# Designing a minibinder for a fungal ubiquitin-like protein

A lysine sits in the middle of an exposed strand, flanked by isoleucines, offering both a charged tip and a long, greasy stem. It marks the centre of the site on our target, a ubiquitin-like domain-containing protein from the Hymenochaetaceae.

Target sequence: MLLSDTEQKPDIKPDANEKIMLIVRHEDKEIKIALKSNHAMQKLFEAAGKAFQMDYKTLKFYYNDKRLRPDDSVASMEMEDGDEISAFLEQLGGSSAL

Starting binder, 64 residues: PPVMNMRRPESREEERAARIIFAYAVRRHNGEEPEKDERARRRYLRAVRLFRERGIPYTLLAFQ

The two are predicted to dock like this:
């Protein structure tokens, strides 16, 4: 490996690996979470559940009034830095929790 | 992924400070050394001091 990676300082150019910050709100709490554009919403759901100390499968997540699915991504939903996602309890799924 | 957990900010000032704290933590998580960026370091320390002085609890976490 000669002088490959450090020559251009890749950090000075915009790239697809740059993370954006999203806000997930549940009741009176929120989390900020940093995700790459190709990250699936499944990763966000899992992190939110852990942070809120809840099973993420009991939550419904909405972005711009659209319900998010696990295989949606930051890119496919065209999310931007600072965007907000709302999390609400799933009515039917909570009692069967397993 | 890096996560910051807190109550909802109650002012633009708190929101700005929260974003500064989180951005600094993200840079560190990404393998940067933000401590060597003197302006970023000072902004970060001011934001943390604001939260401490106002008693605003927060948690920084990194999930896989």
């Amino acid at each position: 490996m000669l002088l490959s990676d450090t020559e251009q300082k890749p950090d000075i150019k915009p790239d697809a690996n740059e993370k954006i910050m999203l806000i997930v709100r549940h009741e009176d709490k929120e989390i900020k979470i940093a995700l790459k554009s190709n990250h699936a919403m499944q990763k966000l759901f899992e992190a939110a559940g852990k942070a809120f100390q809840m099973d993420y499968k009991t939550l419904k997540f909405y972005y711009n009034d659209k319900r998010l699915r696990p295989d949606d991504s930051v890119a496919s939903m065209e999310m931007e830095d600072g965007d907000e996602i709302s999390a609400f309890l799933e009515q039917l799924g909570g009692s069967s929790a397993l | 992924p890096p996560v910051m957990n807190m109550r909802r900010p109650e002012s633009r000032e708190e929101e700005r400070a929260a974003r500064i704290i989180f951005a600094y933590a993200v840079r560190r998580h990404n393998g940067e050394e933000p401590e060597k960026d003197e302006r970023a370091r000072r902004r970060y320390l001011r934001a943390v001091r604001l939260f401490r002085e106002r008693g605003i609890p927060y948690t920084l976490l990194a999930f896989q």

Every structure and binding outcome here is a computer prediction, not a measurement.

The binder's first strand runs alongside the target's, making backbone hydrogen bonds with target E30, K32 (our lysine) and A34. Its first helix lies over target M21 and K32, while F63, on its second strand, meets a target helix at A47, K50 and A51. A script picks the mutations, and each mutant is built on, and compared with, the best design so far.

1. Q: Is R7E predicted to favour binding or disfavour it? A: Neither, it seems. Binder R7, on the first strand, only grazes target D28 and E30. Glutamate stays just as loosely engaged, brushing those residues and target K29. Reversing a charge probably matters little when the side chain is so detached. R7 stays.

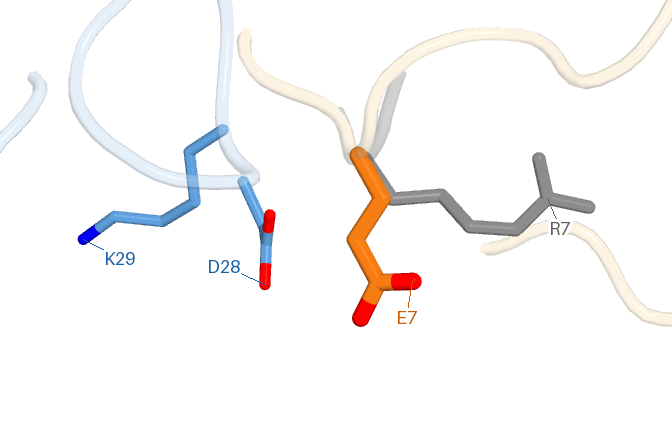
R7E near target D28 and K29, with the old side chain in gray, the new one in orange and target residues in blue. Throughout, dashed lines are the polar contacts of just the one model drawn; the text goes by what most predictions agree on, which may be fewer bonds.

2. Q: Would the N30D mutant be expected to bind better or worse than the best design so far? A: Far better. Binder N30, on the first helix, hardly reaches K19 in a target loop, whereas aspartate forms a salt bridge with it. The side chain keeps nearly the same size and shape, so the added negative charge is the likely source of the gain. N30D is carried forward.

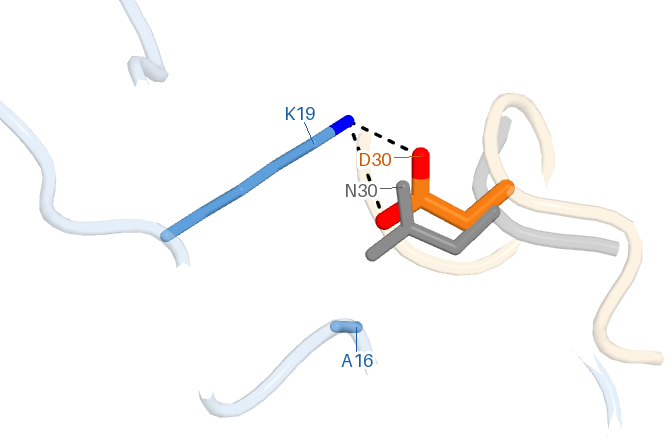
N30D with target A16 and K19.

3. Q: Were the binder to carry P2V, how would it fare? A: Worse, the prediction says. Binder P2, near the start of the first strand, rests against target A34 and shares a backbone hydrogen bond with it. Valine loses both interactions and merely skims the target strand, while binder F63 slips off target A51. Proline's compact, rigid ring may help seat this end of the strand. P2V is dropped.

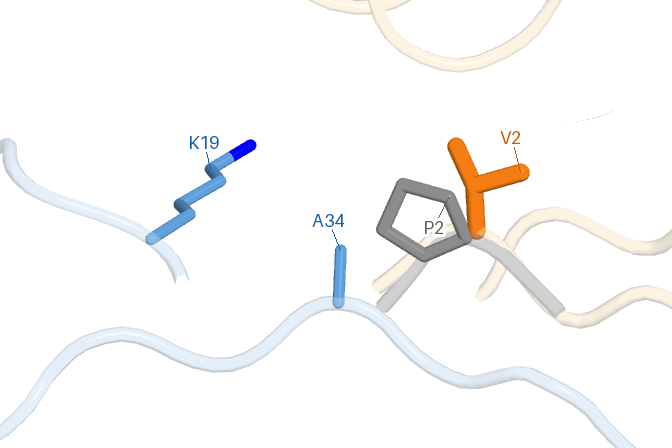
P2V with target K19 and A34.

4. Q: Is predicted binding preserved in the R8Y mutant? A: No, it is greatly reduced. Binder R8, in the loop after the first strand, lies against target R25 and D28 and makes a backbone hydrogen bond with D28. Tyrosine removes the positive charge beside R25 and adds contact with target K29 and E30, but trades the D28 bond for one to the backbone of target E27. The loop's original fit may matter more than relief from charge repulsion. R8 stays.

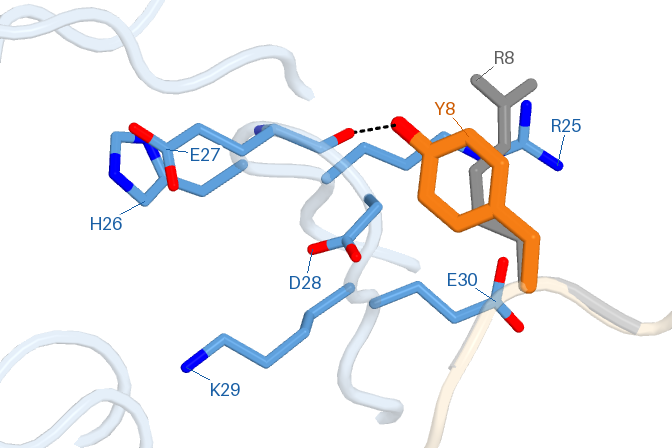
R8Y with target R25 through E30, the old binder laid onto the new pose.

5. Q: Does P2L favour binding or disfavour it? A: It is predicted to disfavour it. Leucine keeps the first strand's backbone hydrogen bond to target A34 but lacks proline's close fit against that residue. Valine loses that fit too, which suggests that the hydrogen bond is only part of what proline offers. This mutant is set aside.

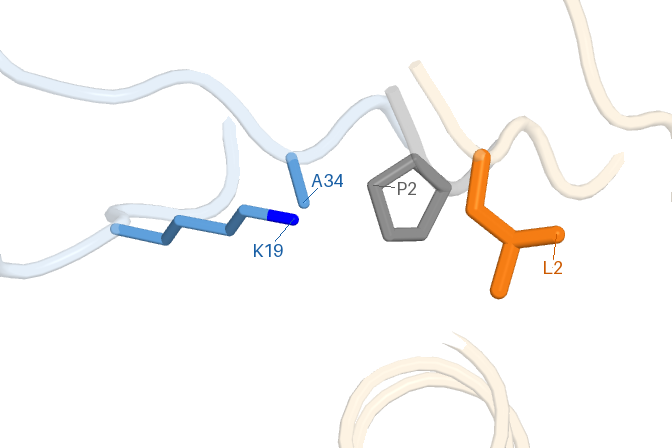
P2L beside target K19 and A34.

6. Q: Would the F63L mutant bind better or worse than the best design so far? A: Worse, by prediction. On the second strand, binder F63 spans target A47, K50 and A51, while leucine reaches only A47 and K50. Elsewhere, binder P1 gains contact with target A47, and binder E15 loses its salt bridge to target K32. A broad, flat ring may cover this helix face better than a branched side chain does. F63 stays.

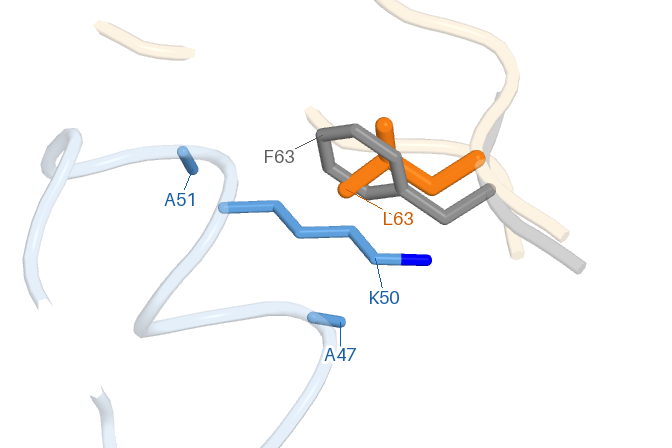
F63L with target A47, K50 and A51.

7. Q: Were the binder to carry V3E+R19N+F22K, how would it fare? A: Far worse, in the prediction, with no reliable placement on the target. Before the change, binder V3 on the first strand touches target I31 and I33. On the first helix, R19 meets target M21, and F22 covers target M21, K32, I33 and A34. Putting charges onto this largely nonpolar surface is probably costly, though no single mutation can be blamed. None is kept.

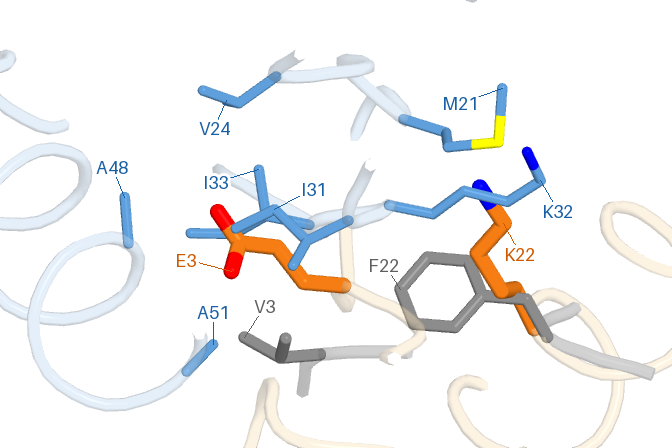
F22K and V3E near target M21, I31, K32 and I33, the mutant laid onto the earlier design's pose.

8. Q: Is predicted binding preserved with P1M+P2I+D30E? A: No, it falls sharply. At the tip of the first strand, methionine keeps P1's contacts with target I33 and K43 but misses target L35. Isoleucine loses P2's hydrogen bond and close contact with target A34, and binder F63 leaves target A51. On the helix, glutamate still forms the salt bridge to target K19. That hints at trouble at the strand's tip, but the effects cannot be separated. All three are dropped.

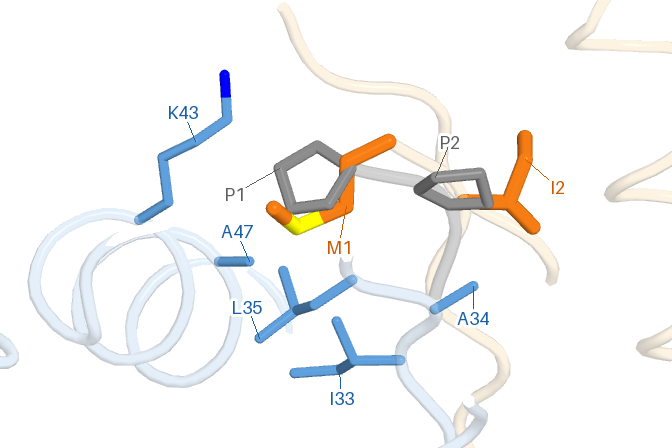
P1M and P2I near target I33, A34, L35 and K43, the old binder laid onto the new pose.

9. Q: Is V3M expected to favour binding or disfavour it? A: To disfavour it, strongly. Binder V3 nestles against target I31 and I33 where the strands pair. The longer methionine gives up I31 and extends to target A47 and A51, while binder F63 loses its whole footing on that helix. Methionine seems to compete for the space that F63 occupies. V3 stays.

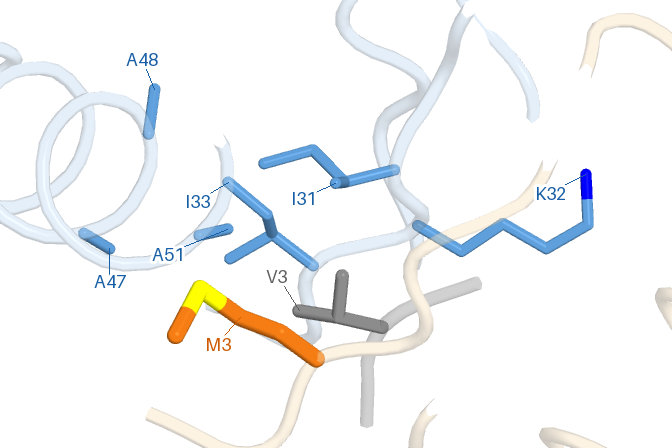
V3M among target I31, I33, A47 and A51.

10. Q: Would M4W+R8Y+R19S bind better or worse than the best design so far? A: It is predicted to bind far worse. Binder M4 normally pairs its backbone with target K32 and leans on that residue, R8 meets target R25 and D28, and R19 touches target M21. The mutant has no dependable bound structure from which to read new contacts. R8Y is already damaging alone, but the shares of the bulky tryptophan and the small serine are unknown. None is kept.

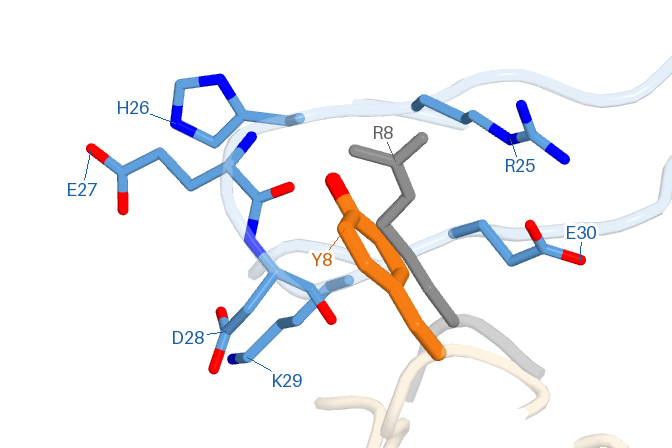
R8Y with target R25 through E30, the mutant laid onto the earlier design's pose.

11. Q: Were the binder to carry A18S, how would it fare? A: Better, according to the prediction. Binder A18, on the first helix, sits at the edge of contact with target K32. Serine adds a hydroxyl that hydrogen bonds to the lysine, while binder E15 loses its salt bridge to the same residue. A short, well-placed polar group apparently serves this lysine better than the more flexible glutamate does. A18S joins N30D.

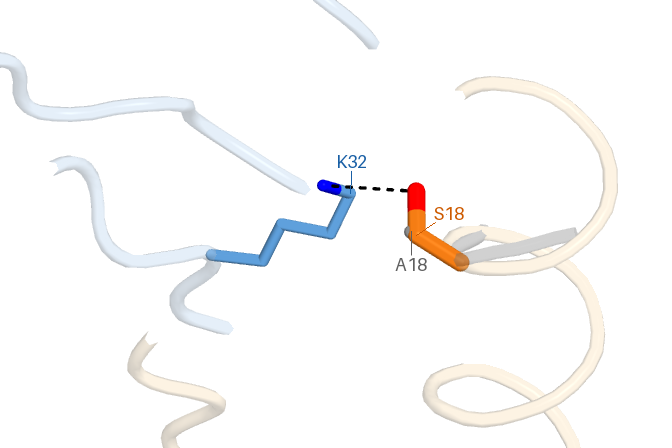
A18S with target K32.

12. Q: Is predicted binding preserved in the R19F mutant? A: No, it is much weaker. Binder R19, on the first helix, rests on target M21. Phenylalanine keeps that contact and adds target L3, I23 and K32, so the contacts do not explain the loss. Touching more of the target does not guarantee a better design. R19 stays.

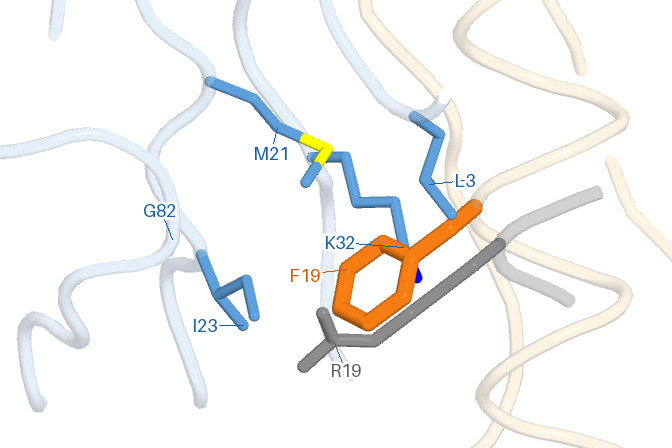
R19F among target L3, M21, I23, K32 and G82.

13. Q: Does L61E favour predicted binding or disfavour it? A: Neither, it seems. Binder position 61 is on the second strand, and neither leucine nor glutamate makes lasting contact with the target. That probably explains why swapping a greasy side chain for a charged one has so little effect. The best design so far is unchanged.

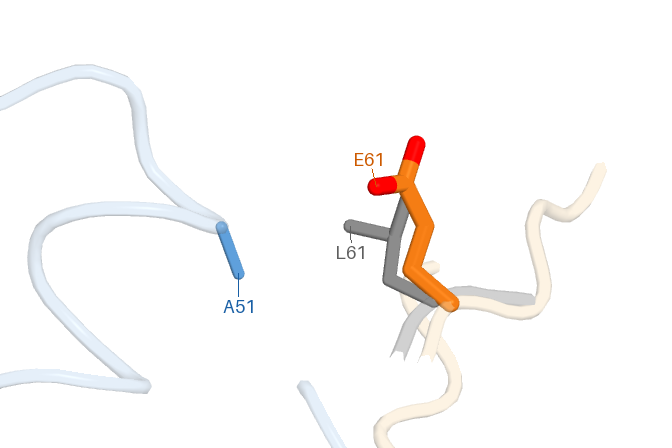
L61E with target A51.

14. Q: Would the F63Y mutant be expected to bind better or worse? A: About the same. Tyrosine retains the contacts with target A47 and K50 but loses A51, and binder R8 picks up target K29. Leucine also loses A51 yet fares worse, so that contact alone cannot account for the results. An aromatic ring looks like the more useful feature against this helix. F63 stays.

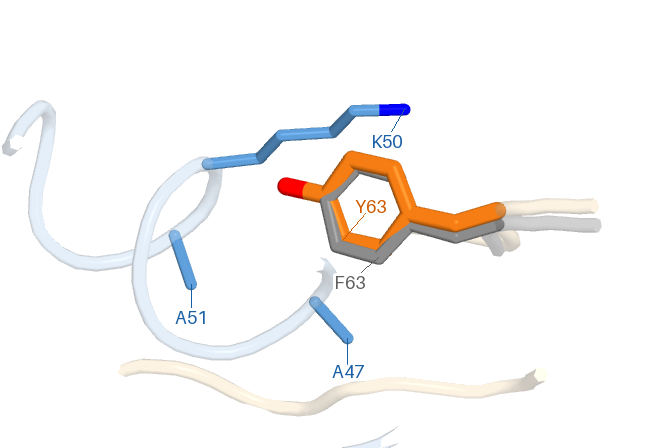
F63Y with target A47, K50 and A51.

15. Q: Were the binder to carry P2W, how would it fare? A: Far worse, as modelled. Tryptophan preserves the first strand's backbone hydrogen bond with target A34 but, like valine and leucine, loses proline's snug contact there. Its large ring finds nothing to settle against in return and may simply be awkward to accommodate. P2W is dropped.

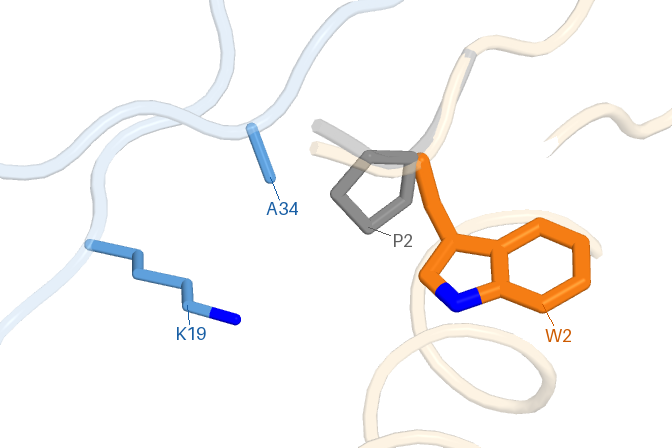
P2W with target K19 and A34.

16. Q: Is predicted binding preserved in the F22A mutant? A: No, it drops steeply. From the first helix, binder F22 covers target M21, K32, I33 and A34. With that side chain cut back to a methyl group, the binder has no convincing position on the target. Since only the ring is removed, it appears to be a main hydrophobic anchor. F22 stays.

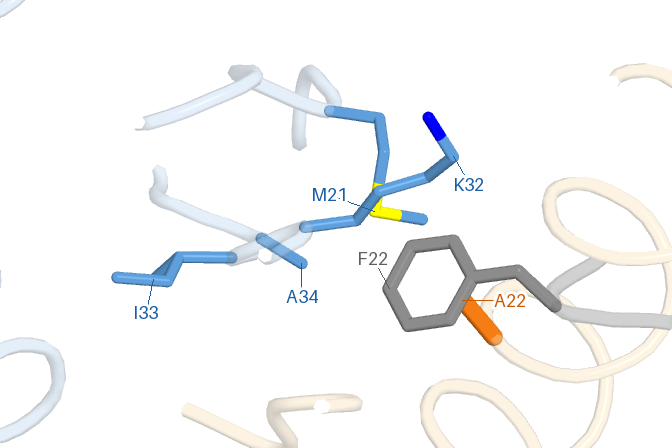
F22A with target M21, K32, I33 and A34.

17. Q: Does P2L+N5I+L61E favour binding or disfavour it? A: It is predicted to favour it. Binder N5, on the first strand, touches target I31 and hydrogen bonds to the backbone of target A51. Isoleucine instead makes nonpolar contact with both, which plausibly suits that greasy spot. Binder L2 keeps the backbone bond to target A34 without proline's packing, and E61 stays clear of the target. Alone, P2L is worse and L61E neutral, but N5I has no solo test, so the gain belongs to the combination. All three are carried forward.

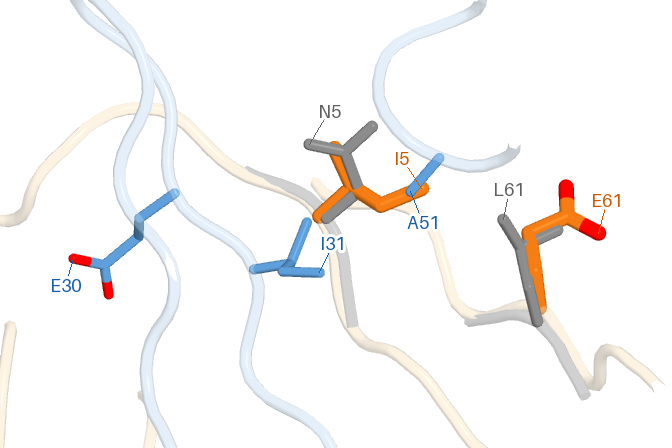
N5I and L61E with target E30, I31 and A51.

18. Q: Would the F22V mutant bind better or worse than the best design so far? A: Worse, by prediction. Valine on the first helix still reaches target K32 but leaves M21, I33 and A34. The contacts around target K32 also shift: binder E15 regains its salt bridge, S18 presses closer and M4 loses its packing. Valine is hydrophobic but probably too short to cover the patch. F22 stays.

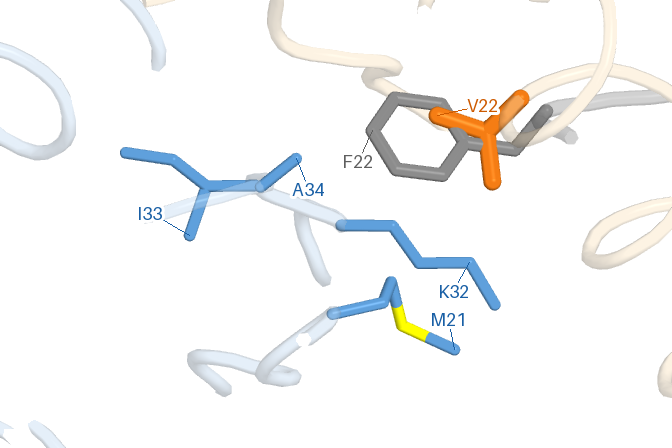
F22V beside target M21, K32, I33 and A34.

19. Q: Were the binder to carry F22M, how would it fare? A: It is expected to do worse. Methionine reaches target M21, K32, I33 and A34 just as phenylalanine does, and binder P1 gains target A47, so the contacts alone give no explanation. A flexible chain may fill this space less well than a rigid, flat ring. F22M is dropped.

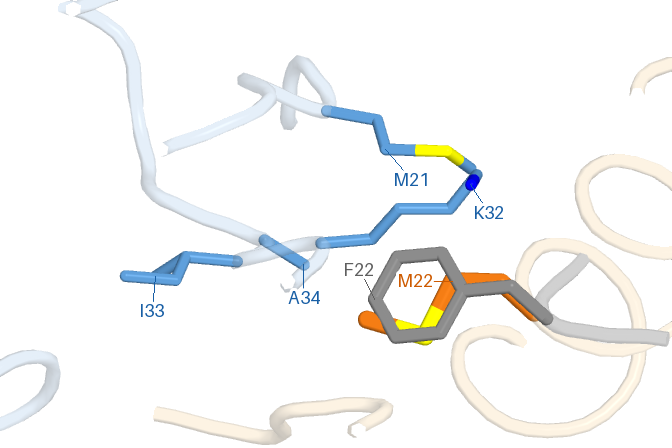
F22M among target M21, K32, I33 and A34.

The best design overall is mutant 17, which differs from the start by P2L+N5I+A18S+N30D+L61E. It is predicted to bind far better than the starting binder, and its interface is modelled with confidence.

Final sequence: PLVMIMRRPESREEERASRIIFAYAVRRHDGEEPEKDERARRRYLRAVRLFRERGIPYTLEAFQ

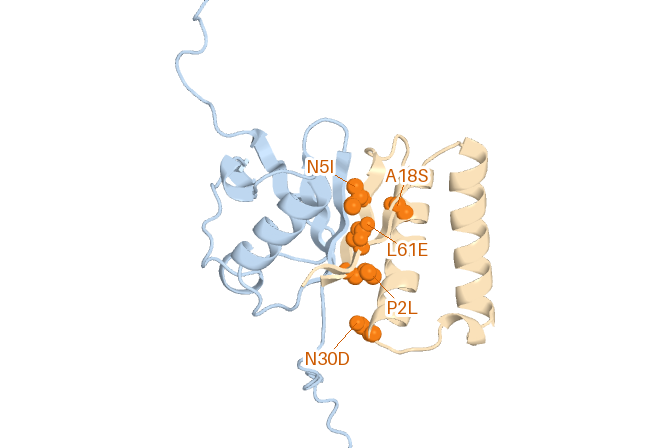
The whole final complex, with the target in pale blue, the binder in pale orange and the side chains that differ from the start as orange spheres.

So what does this target want from a binder? The predictions favour a strand that pairs with target E30, K32 and A34 through the backbone of binder positions 6, 4 and 2. Along that strand, a compact valine at position 3 suits target I31 and I33, and the best design places isoleucine at position 5 against target I31 and A51. Proline at position 2 beats every single replacement tried, although leucine is accommodated in the final combination.

Around the strand, the predictions favour aromatic rings: phenylalanine at binder position 22 over target M21 and K32 to A34, and phenylalanine or tyrosine at position 63 against the target helix. They also reward short polar partners for the lysines, with binder D30 meeting target K19 and binder S18 meeting target K32. The binder's arginines at 8 and 19 are best kept, while positions 7 and 61 tolerate glutamate.

The changes to avoid, on these predictions, are removing the ring at binder position 22 or 63, lengthening position 3 to methionine, and putting an aromatic side chain at 2, 8 or 19. Charges at positions 3 and 22 are probably unwelcome too, since both face the target's nonpolar surface.